# Antibody recognition of a mixed-charge helical face on a bacterial protein-glutamate O-methyltransferase

The target is a bacterial protein-glutamate O-methyltransferase, possibly one domain of it, and the binder is an antibody Fv. The site poses a chemical problem. Two stretches of helix, joined by the loop P93–P96, present acids (E30, D95, D98) close to bases (R27, R40, K102), with small or greasy residues such as S33, L36 and A37 between them. A binder has to satisfy charges of both signs and still find something to pack against.

Both the structures and the verdicts on binding here are computed; nothing has been measured at the bench. Residues marked H: or L: belong to the antibody's heavy or light chain, and those without a prefix belong to the target. Antibody numbers simply count along each chain.

Target: MISAVRMFSNNFTSAQNQQRQDMINQRYNEIYSHELAHQRAGGSLAGGIVIERDANGIPVGGHVPIKMPALDKNNPDKTIKDANTVISSAMAPSDPSDQDYKVANQARSIKSQAEAYKNTHPEVGQKLDVRG

Starting heavy and light chains: VH: EVQLQESGPSLVKPSQTLSLTCSVTGDSDTSRRVSWIRKFPGNKLEYMGYITYLGFTRYHPSLKSRISITRDTSKNQYYLQLNSVTTEDTATYYCASKKLAVWGAGTTVTVSS VL: DIVLTQSPATLSVTPGDSVSLSCRASQSIVINLHWYQQKSHESPRLLIKYAKTLESGIPSRFSGSGSGTDFTLSINSVETEDFGMYFCQQGVQAPVTFGGGTKLEIK

The two are predicted to dock like this:
Amino acid sequence: MISAVRMFSNNFTSAQNQQRQDMINQRYNEIYSHELAHQRAGGSLAGGIVIERDANGIPVGGHVPIKMPALDKNNPDKTIKDANTVISSAMAPSDPSDQDYKVANQARSIKSQAEAYKNTHPEVGQKLDVRG
Amino acid sequence: EVQLQESGPSLVKPSQTLSLTCSVTGDSDTSRRVSWIRKFPGNKLEYMGYITYLGFTRYHPSLKSRISITRDTSKNQYYLQLNSVTTEDTATYYCASKKLAVWGAGTTVTVSS
Amino acid sequence: DIVLTQSPATLSVTPGDSVSLSCRASQSIVINLHWYQQKSHESPRLLIKYAKTLESGIPSRFSGSGSGTDFTLSINSVETEDFGMYFCQQGVQAPVTFGGGTKLEIK
Repeated sequence: MISAVRMFSNNFTSAQNQQRQDMINQRYNEIYSHELAHQRAGGSLAGGIVIERDANGIPVGGHVPIKMPALDKNNPDKTIKDANTVISSAMAPSDPSDQDYKVANQARSIKSQAEAYKNTHPEVGQKLDVRG
Repeated sequence: EVQLQESGPSLVKPSQTLSLTCSVTGDSDTSRRVSWIRKFPGNKLEYMGYITYLGFTRYHPSLKSRISITRDTSKNQYYLQLNSVTTEDTATYYCASKKLAVWGAGTTVTVSS
Repeated sequence: DIVLTQSPATLSVTPGDSVSLSCRASQSIVINLHWYQQKSHESPRLLIKYAKTLESGIPSRFSGSGSGTDFTLSINSVETEDFGMYFCQQGVQAPVTFGGGTKLEIK
């Protein structure tokens, strides 16, 4: 009885450990692939990929920090360019999360503010010198 | 449990607008995303675009100027509109959900004079 | 766009043969590669998700392998119901793309 129970437990535990590790690896790779799409499209505005884990160390999510621009009234064209990069980063995965859509919409709002500023201050957007 | 079914005309004339409906049934909430895919003669598949449960859309770049995907949440229906069709738009059209795990039966649309 | 290249275009086999179908991605998709079967007059059927995970209800004679850019669908002992089209699909980066397909036909 004891040997049979111990033998069954040992075999089942070894198989369960391999299945658990395969599940963890699959979860990691799913999350990493999603975040890699963000990072690739975010360029210099994107930070490193962060994998979020539960108390048992199992991957449950991820993110890529992105530098959200603010309206620069001295350089609204740069604000527009950076906002477009954030939009591209947020929407780069084929299955963006709810948070990704929120980030994209925030960047679209900032882009619109910079465009409106240019329309009411045309000399800022049409300077001929090389200041940036 | 979730079932999708496409409906619409089987024949559309060139330069007209193709309009299709995807009806979603089942006893659970709709998926977070409904996609449209088409299969051309010669077995080439093209992902056309999607709409999310929040109403966000994304379209294949080659179609962006003439495609529209919309929905009616009260009817649990999703709509594909493709403007200015040509014979090159002749295909079997599918809607799909659950990250493309569940597909409708498909509807064949011929674009011909 | 991420291009998926499937080979061969056509594979003629006798029931009982074991076969492998190839899908190569133009850039790394890690494991975000999915396999579909489509028989005549039917909708695509998901077989394998995330390179190697068998979808519920799919016979165990189907298996998937690979990561990065090179992926393989294997069918151990092909059965008569397996003949049809096979497509790979990537779902990591927009736009979603499909391979050109492999036709599995009876010799």

In the starting model, the heavy chain covers the loop and the helix around D98 and Y101, while the light chain covers the helix from Q26 to S33. This starting design is the first reference, and each mutant is compared with the best design so far.

## The loop P93–P96 and its flanking helix

The first mutant carries H:Y50→V, in the second heavy-chain loop (CDR-H2), and is predicted to leave binding about the same. H:Y50 hydrogen-bonds to the target's Y101; valine has no hydroxyl and makes only slight contact there. H:T52 picks up a hydrogen bond to D98, and H:F56 and H:R58 gain packing on K102 and Y101, which may offset the loss. The reference stays as it is.

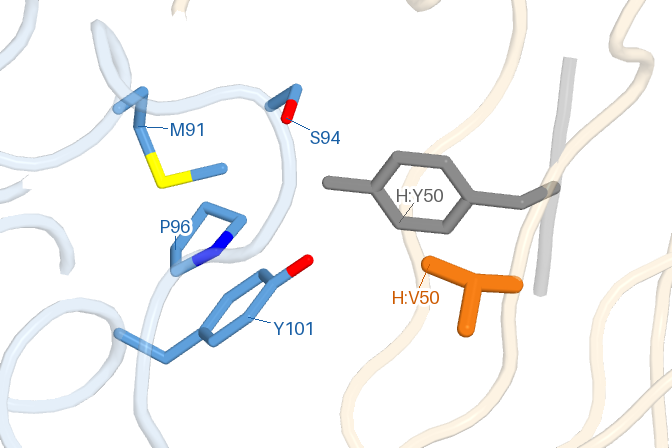
H:Y50→V beside the target's M91, S94, P96 and Y101, with the old side chain in gray, the new one in orange and target residues in blue. Only one of the repeated predictions is pictured each time, with dashes for its possible hydrogen bonds; a bond that most other predictions lack is treated as absent in the text.

L:V96→R, in the third light-chain loop (CDR-L3), scores level with the reference in predicted binding. The valine hardly meets S94, whereas the arginine packs against S94 and forms a salt bridge with D95. H:R33 gains a salt bridge to D95 as well. Two arginines sharing one acid may bring little extra benefit, which would fit the flat result. The swap is not kept.

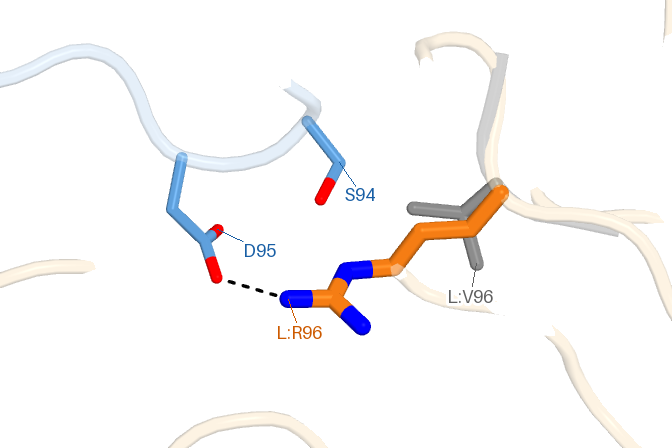
L:V96→R beside the target's S94 and D95.

H:R32→Y, in the first heavy-chain loop (CDR-H1), leaves predicted affinity essentially unchanged. The arginine pairs with D98 through a salt bridge, and the tyrosine finds no lasting partner on the target. An exposed salt bridge often repays little more than the cost of stripping water from its charges, a plausible reason why losing this one matters so little. H:R32 remains in the reference.

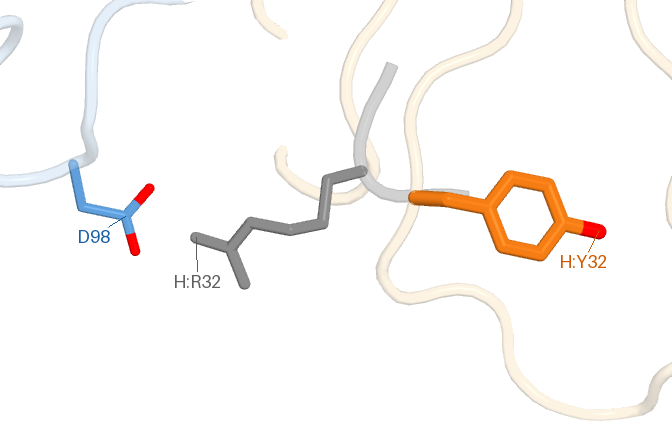
H:R32→Y beside the target's D98.

## The S33–A37 patch and its surroundings

L:V92→Y, in CDR-L3, is predicted to boost binding strongly, and it becomes part of the reference. Valine at this position packs only on S33. Tyrosine reaches across S33, L36 and A37, and L:I31 nearby adds packing on E30. The heavy chain gives up the hydrogen bond from H:R33 to the backbone of S94. The likely gain is size: a broad aromatic ring covers more of this small-residue patch than valine can.

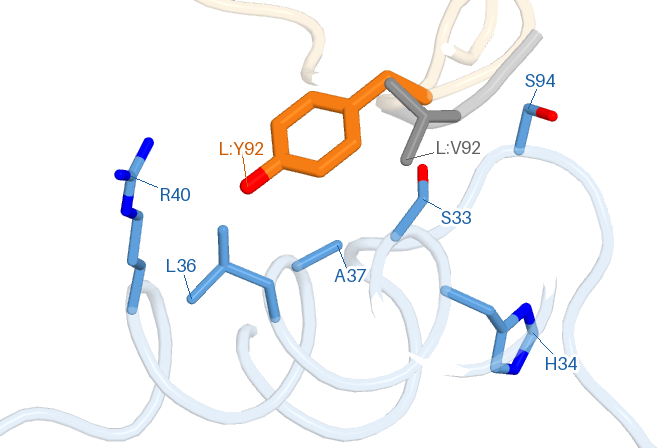
L:V92→Y beside the target's S33, H34, L36, A37, R40 and S94.

The next mutant joins H:R33→M + H:Y50→F, and its predicted affinity falls far below the reference. H:R33 packs on D95 and hydrogen-bonds to the backbone of P96; methionine keeps the packing but not the hydrogen bond. H:Y50 both packs on and hydrogen-bonds to Y101, while phenylalanine packs on P96 instead. The new polar contact from H:T52 to D98 does not make up for this. Losing two polar anchors together may explain the drop, but the pair cannot say which swap matters more. Both original residues stay.

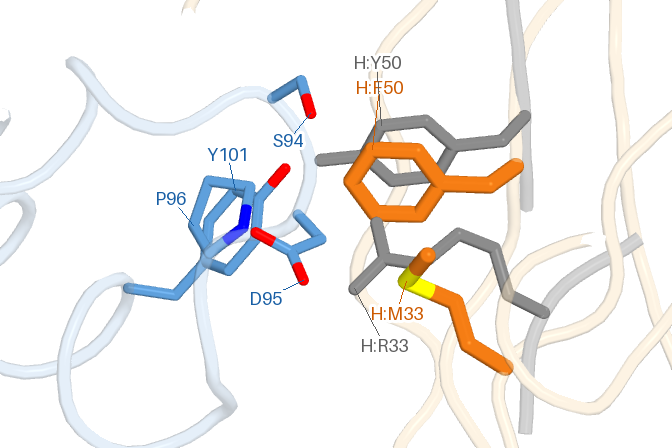
H:R33→M and H:Y50→F beside the target's S94, D95, P96 and Y101.

L:T53→L, in the second light-chain loop (CDR-L2), makes no real difference to predicted binding. The threonine hydrogen-bonds to Q26, and the leucine packs on the same residue. One modest contact seems to replace another of similar worth, so the reference keeps its threonine.

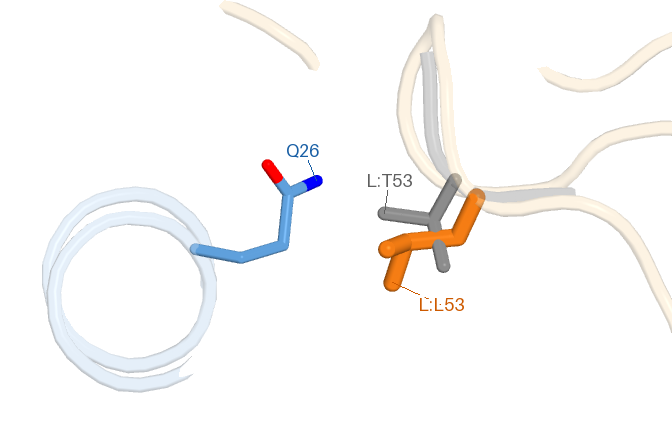
L:T53→L beside the target's Q26.

H:R58→K, in CDR-H2, scores below the reference in predicted binding. The arginine hydrogen-bonds to the backbone of M91 and P93 and packs on M91; the lysine has only light contact with M91. Since both side chains are positive, charge alone is not what counts here. Arginine's larger polar head can make several hydrogen bonds at once, and that is probably what the loop rewards. The arginine is retained.

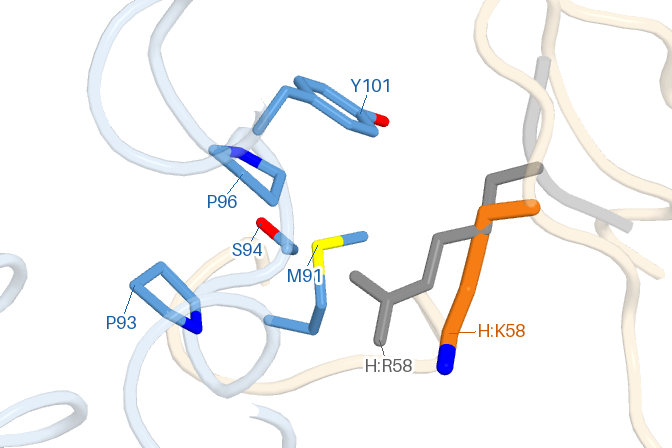
H:R58→K beside the target's M91, P93, S94, P96 and Y101.

L:T53→I + L:Y92→R is a double mutant that is predicted to diminish binding. Isoleucine trades the hydrogen bond to Q26 for packing on it. At position 92, the tyrosine's packing on S33, L36 and A37 disappears, and the arginine lies close to the target's R40, a base of the same charge. Like charges repel, which may contribute, although the two swaps are not separated. New heavy-chain contacts to D95, D98 and Y101 fail to rescue the design, and neither swap is carried forward.

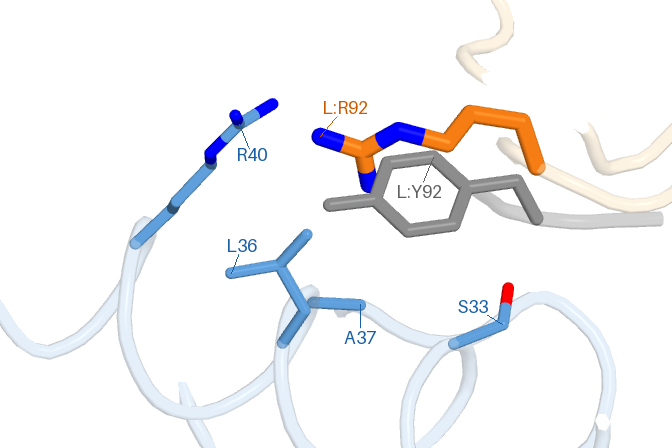
L:Y92→R beside the target's S33, L36, A37 and R40.

L:G91→P, next door in CDR-L3, sends predicted affinity sharply down. Residue 91 still makes its backbone hydrogen bond to S94, so the named contact survives. What disappears lies around it: L:V30 no longer packs on S33, L:I31 leaves E30, and L:Y92 leaves A37. Proline is rigid where glycine is flexible, so the loop may be unable to hold its neighbors in place. The glycine stays.

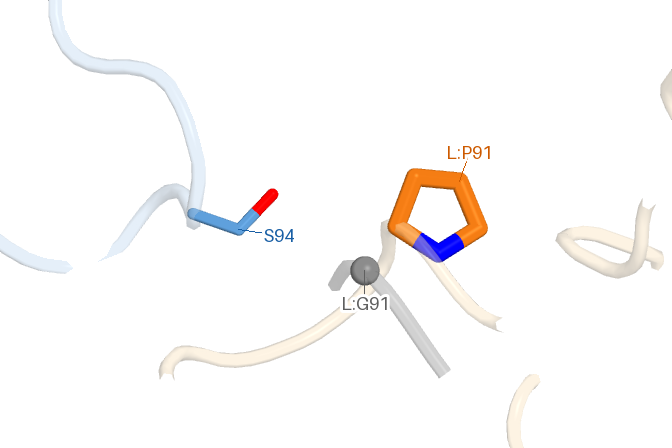
L:G91→P beside the target's S94.

## The Q26–E30 helix and the light chain

L:T53→R, in CDR-L2, is predicted to boost binding, a plain gain, and it joins L:V92→Y in the reference. The threonine's hydrogen bond to Q26 gives way to a salt bridge with E30. The arginine also packs on R27 despite the matching charge, and L:A94 loses a backbone-to-backbone hydrogen bond with A92. The attraction between opposite charges at E30 probably outweighs the repulsion from R27.

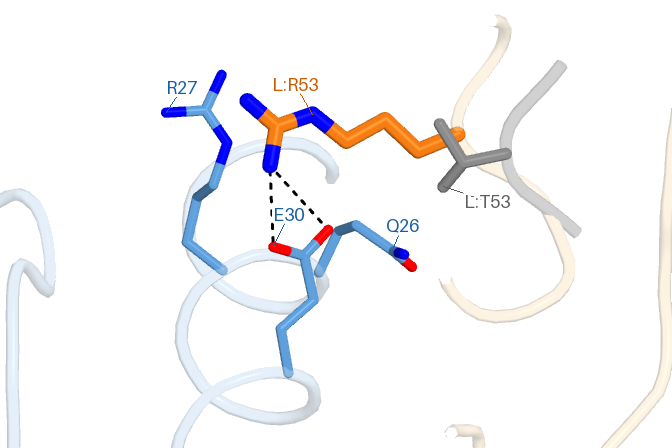
L:T53→R beside the target's Q26, R27 and E30.

L:I31→L + L:Y92→L changes CDR-L1 and CDR-L3 together, and the model places it far below the reference for binding. In the current reference L:I31 packs on N29 and E30, while L:Y92 packs on S33 and A37 and hydrogen-bonds to R40. Leucine at 31 keeps only N29. Leucine at 92 still covers S33 and A37 but, lacking a polar group, cannot reach out to R40 in the same way. That lost hydrogen bond is one likely cost, though the swaps are not isolated. Several new backbone contacts do not compensate, and the reference is unchanged.

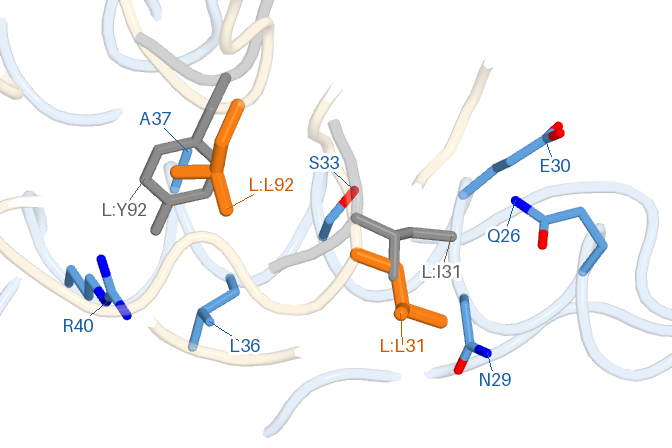
L:I31→L and L:Y92→L beside the target's Q26, N29, E30, S33, L36, A37 and R40.

L:Y50→F, in CDR-L2, is predicted to bind about as well as the reference. Both residues make a backbone hydrogen bond to Q26 and pack on E30. The only thing removed is the tyrosine's hydroxyl, which has no listed partner on the target, so the ring appears to do the side chain's work. The tyrosine is kept.

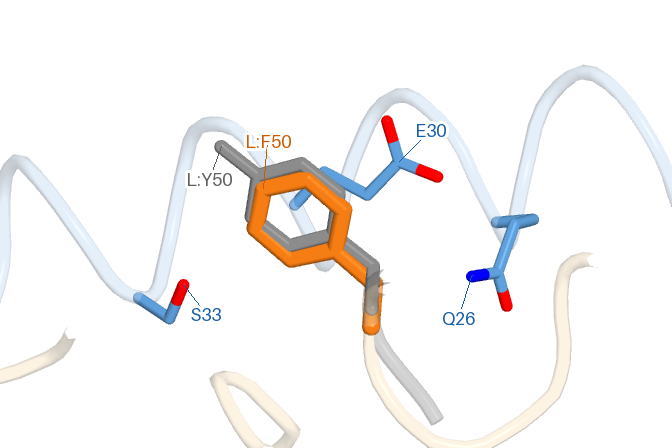
L:Y50→F beside the target's Q26, E30 and S33.

L:Y50→Q + L:G91→D lowers predicted affinity by a wide margin. Glutamine still packs on E30 but loses the backbone hydrogen bond to Q26. Aspartate at 91 keeps the backbone hydrogen bond to S94. Elsewhere, L:I31 comes away from E30 and L:Y92 loses its hydrogen bond to R40, while H:K99 gains a salt bridge with D95 and L:N32 a hydrogen bond to S33. Replacing an aromatic ring and adding a charged side chain to a glycine position could each disturb the light-chain loops; this mutant cannot apportion the damage. The reference keeps both residues.

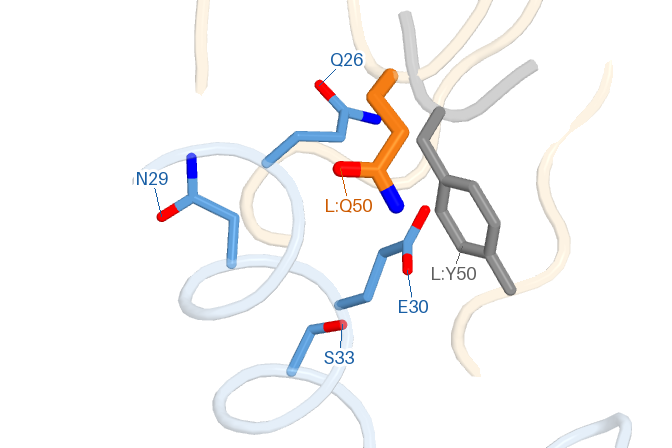
L:Y50→Q beside the target's Q26, N29, E30 and S33.

## Back to the S33–A37 patch and the loop

L:Y92→T, a single swap in CDR-L3, scores below the reference in predicted binding. The tyrosine's packing on S33 and A37 and its hydrogen bond to R40 shrink to faint contacts with S33, A37 and the nearby loop. Threonine retains a hydroxyl but has no ring, which suggests that a small polar group is not enough here. H:R32 and H:Y53 regain contacts with D98, and H:T52 packs on Y101, yet the prediction still falls. Tyrosine remains.

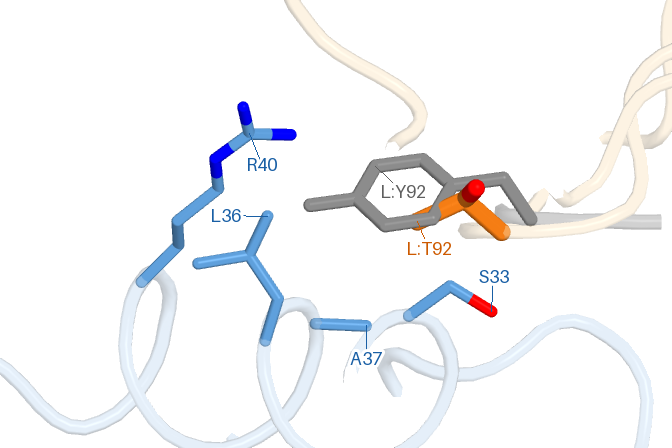
L:Y92→T beside the target's S33, L36, A37 and R40.

H:Y50→W + L:N32→E, one swap in CDR-H2 and one in CDR-L1, is predicted to diminish binding severely. On paper the contacts look richer. The tryptophan packs on S94, D95 and P96 and keeps a hydrogen bond to Y101, though it no longer packs on that residue. The glutamate hydrogen-bonds to S33 and to the backbone of H34, where the asparagine hardly touches the target. H:R33 exchanges packing on D95 for a hydrogen bond to its backbone. These contacts do not explain the fall, and the two swaps are not separated. Neither enters the reference.

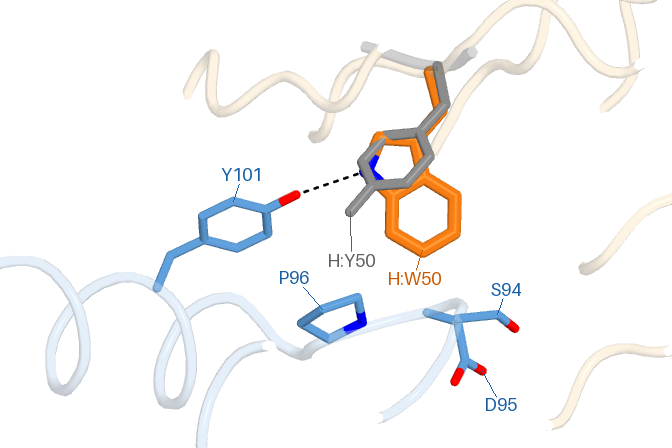
H:Y50→W beside the target's S94, D95, P96 and Y101.

## The Y101 side of the helix

H:T57→G, in CDR-H2, holds predicted affinity at about the reference level. Threonine just grazes Y101, and so does glycine. With so little side-chain contact to lose, a neutral result is unsurprising. The threonine stays.

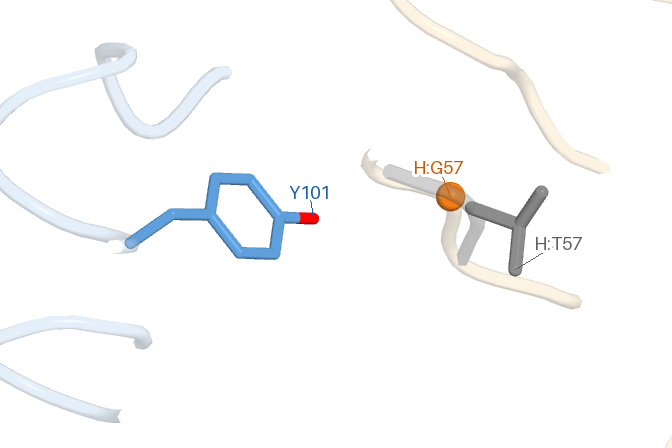
H:T57→G beside the target's Y101.

H:F56→W + H:T57→L, neighbors in CDR-H2, scores above the reference in predicted binding, a plain improvement, and both swaps are adopted. The phenylalanine packs on Y101; the tryptophan packs on Y101 and D98. Position 57 moves from grazing Y101 to hydrogen-bonding with it through the binder's backbone, and L:A94 recovers its backbone pairing with A92. The larger aromatic surface of tryptophan is a reasonable source of the gain, but leucine's share is unknown.

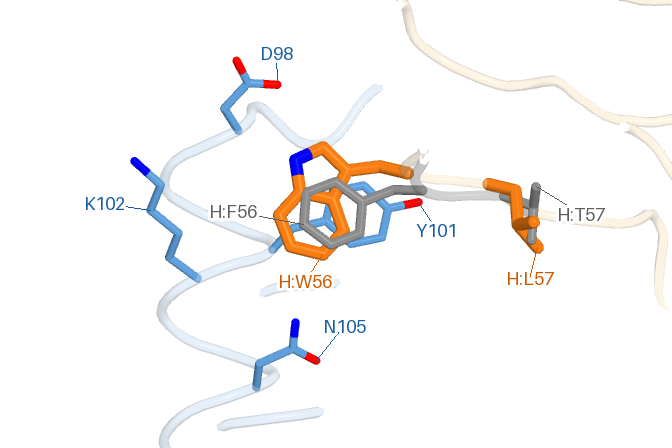
H:F56→W and H:T57→L beside the target's D98, Y101, K102 and N105.

## The assembled interface

The overall best design combines L:V92→Y, L:T53→R, H:F56→W and H:T57→L, and its predicted affinity is far higher than that of the starting antibody.

Final heavy and light chains: VH: EVQLQESGPSLVKPSQTLSLTCSVTGDSDTSRRVSWIRKFPGNKLEYMGYITYLGWLRYHPSLKSRISITRDTSKNQYYLQLNSVTTEDTATYYCASKKLAVWGAGTTVTVSS VL: DIVLTQSPATLSVTPGDSVSLSCRASQSIVINLHWYQQKSHESPRLLIKYAKRLESGIPSRFSGSGSGTDFTLSINSVETEDFGMYFCQQGYQAPVTFGGGTKLEIK

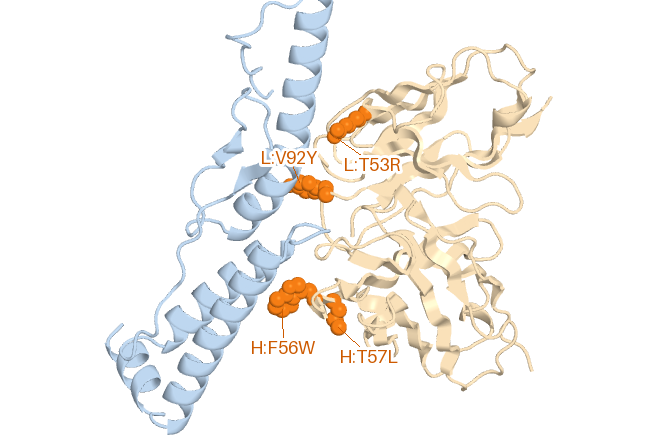
The whole final complex, with the target in pale blue, the binder in pale orange and the side chains that differ from the start shown as orange spheres.

## What this target wants from a binder

The predictions favor a large aromatic residue at L:92, facing S33 and A37. Tyrosine is the best of the residues tried: valine and threonine are each predicted to be weaker in direct comparisons, while arginine and leucine appear only in poorer double mutants. A second positive charge near R40 looks unwise, though that warning rests on one of those pairs.

At L:53, facing E30, a positive side chain is favored. Arginine outscores threonine, and leucine merely matches threonine. At L:50 an aromatic ring suffices, with or without its hydroxyl; glutamine is doubtful, having been tried only alongside a change at L:91. L:G91 is best left as glycine, since proline alone is predicted to be very costly and aspartate belongs to a failing pair.

On the heavy chain, H:58 wants arginine for the backbone of M91 and P93, and lysine is a poor substitute even with the same charge. Around Y101, tryptophan at H:56 with leucine at H:57 is favored as a pair. H:50 is harder to read: valine is tolerated in the starting design, while phenylalanine and tryptophan occur only in much weaker double mutants. Keeping tyrosine there, and arginine at H:33, is the cautious choice.

A new contact is not automatically a gain. The salt bridge added at L:96 brings no predicted benefit, and the one lost from H:32 carries no predicted penalty. The predictions favor broad packing on the S33–A37 patch, a positive partner for E30 and an arginine gripping the loop backbone, on light-chain loops that keep their shape.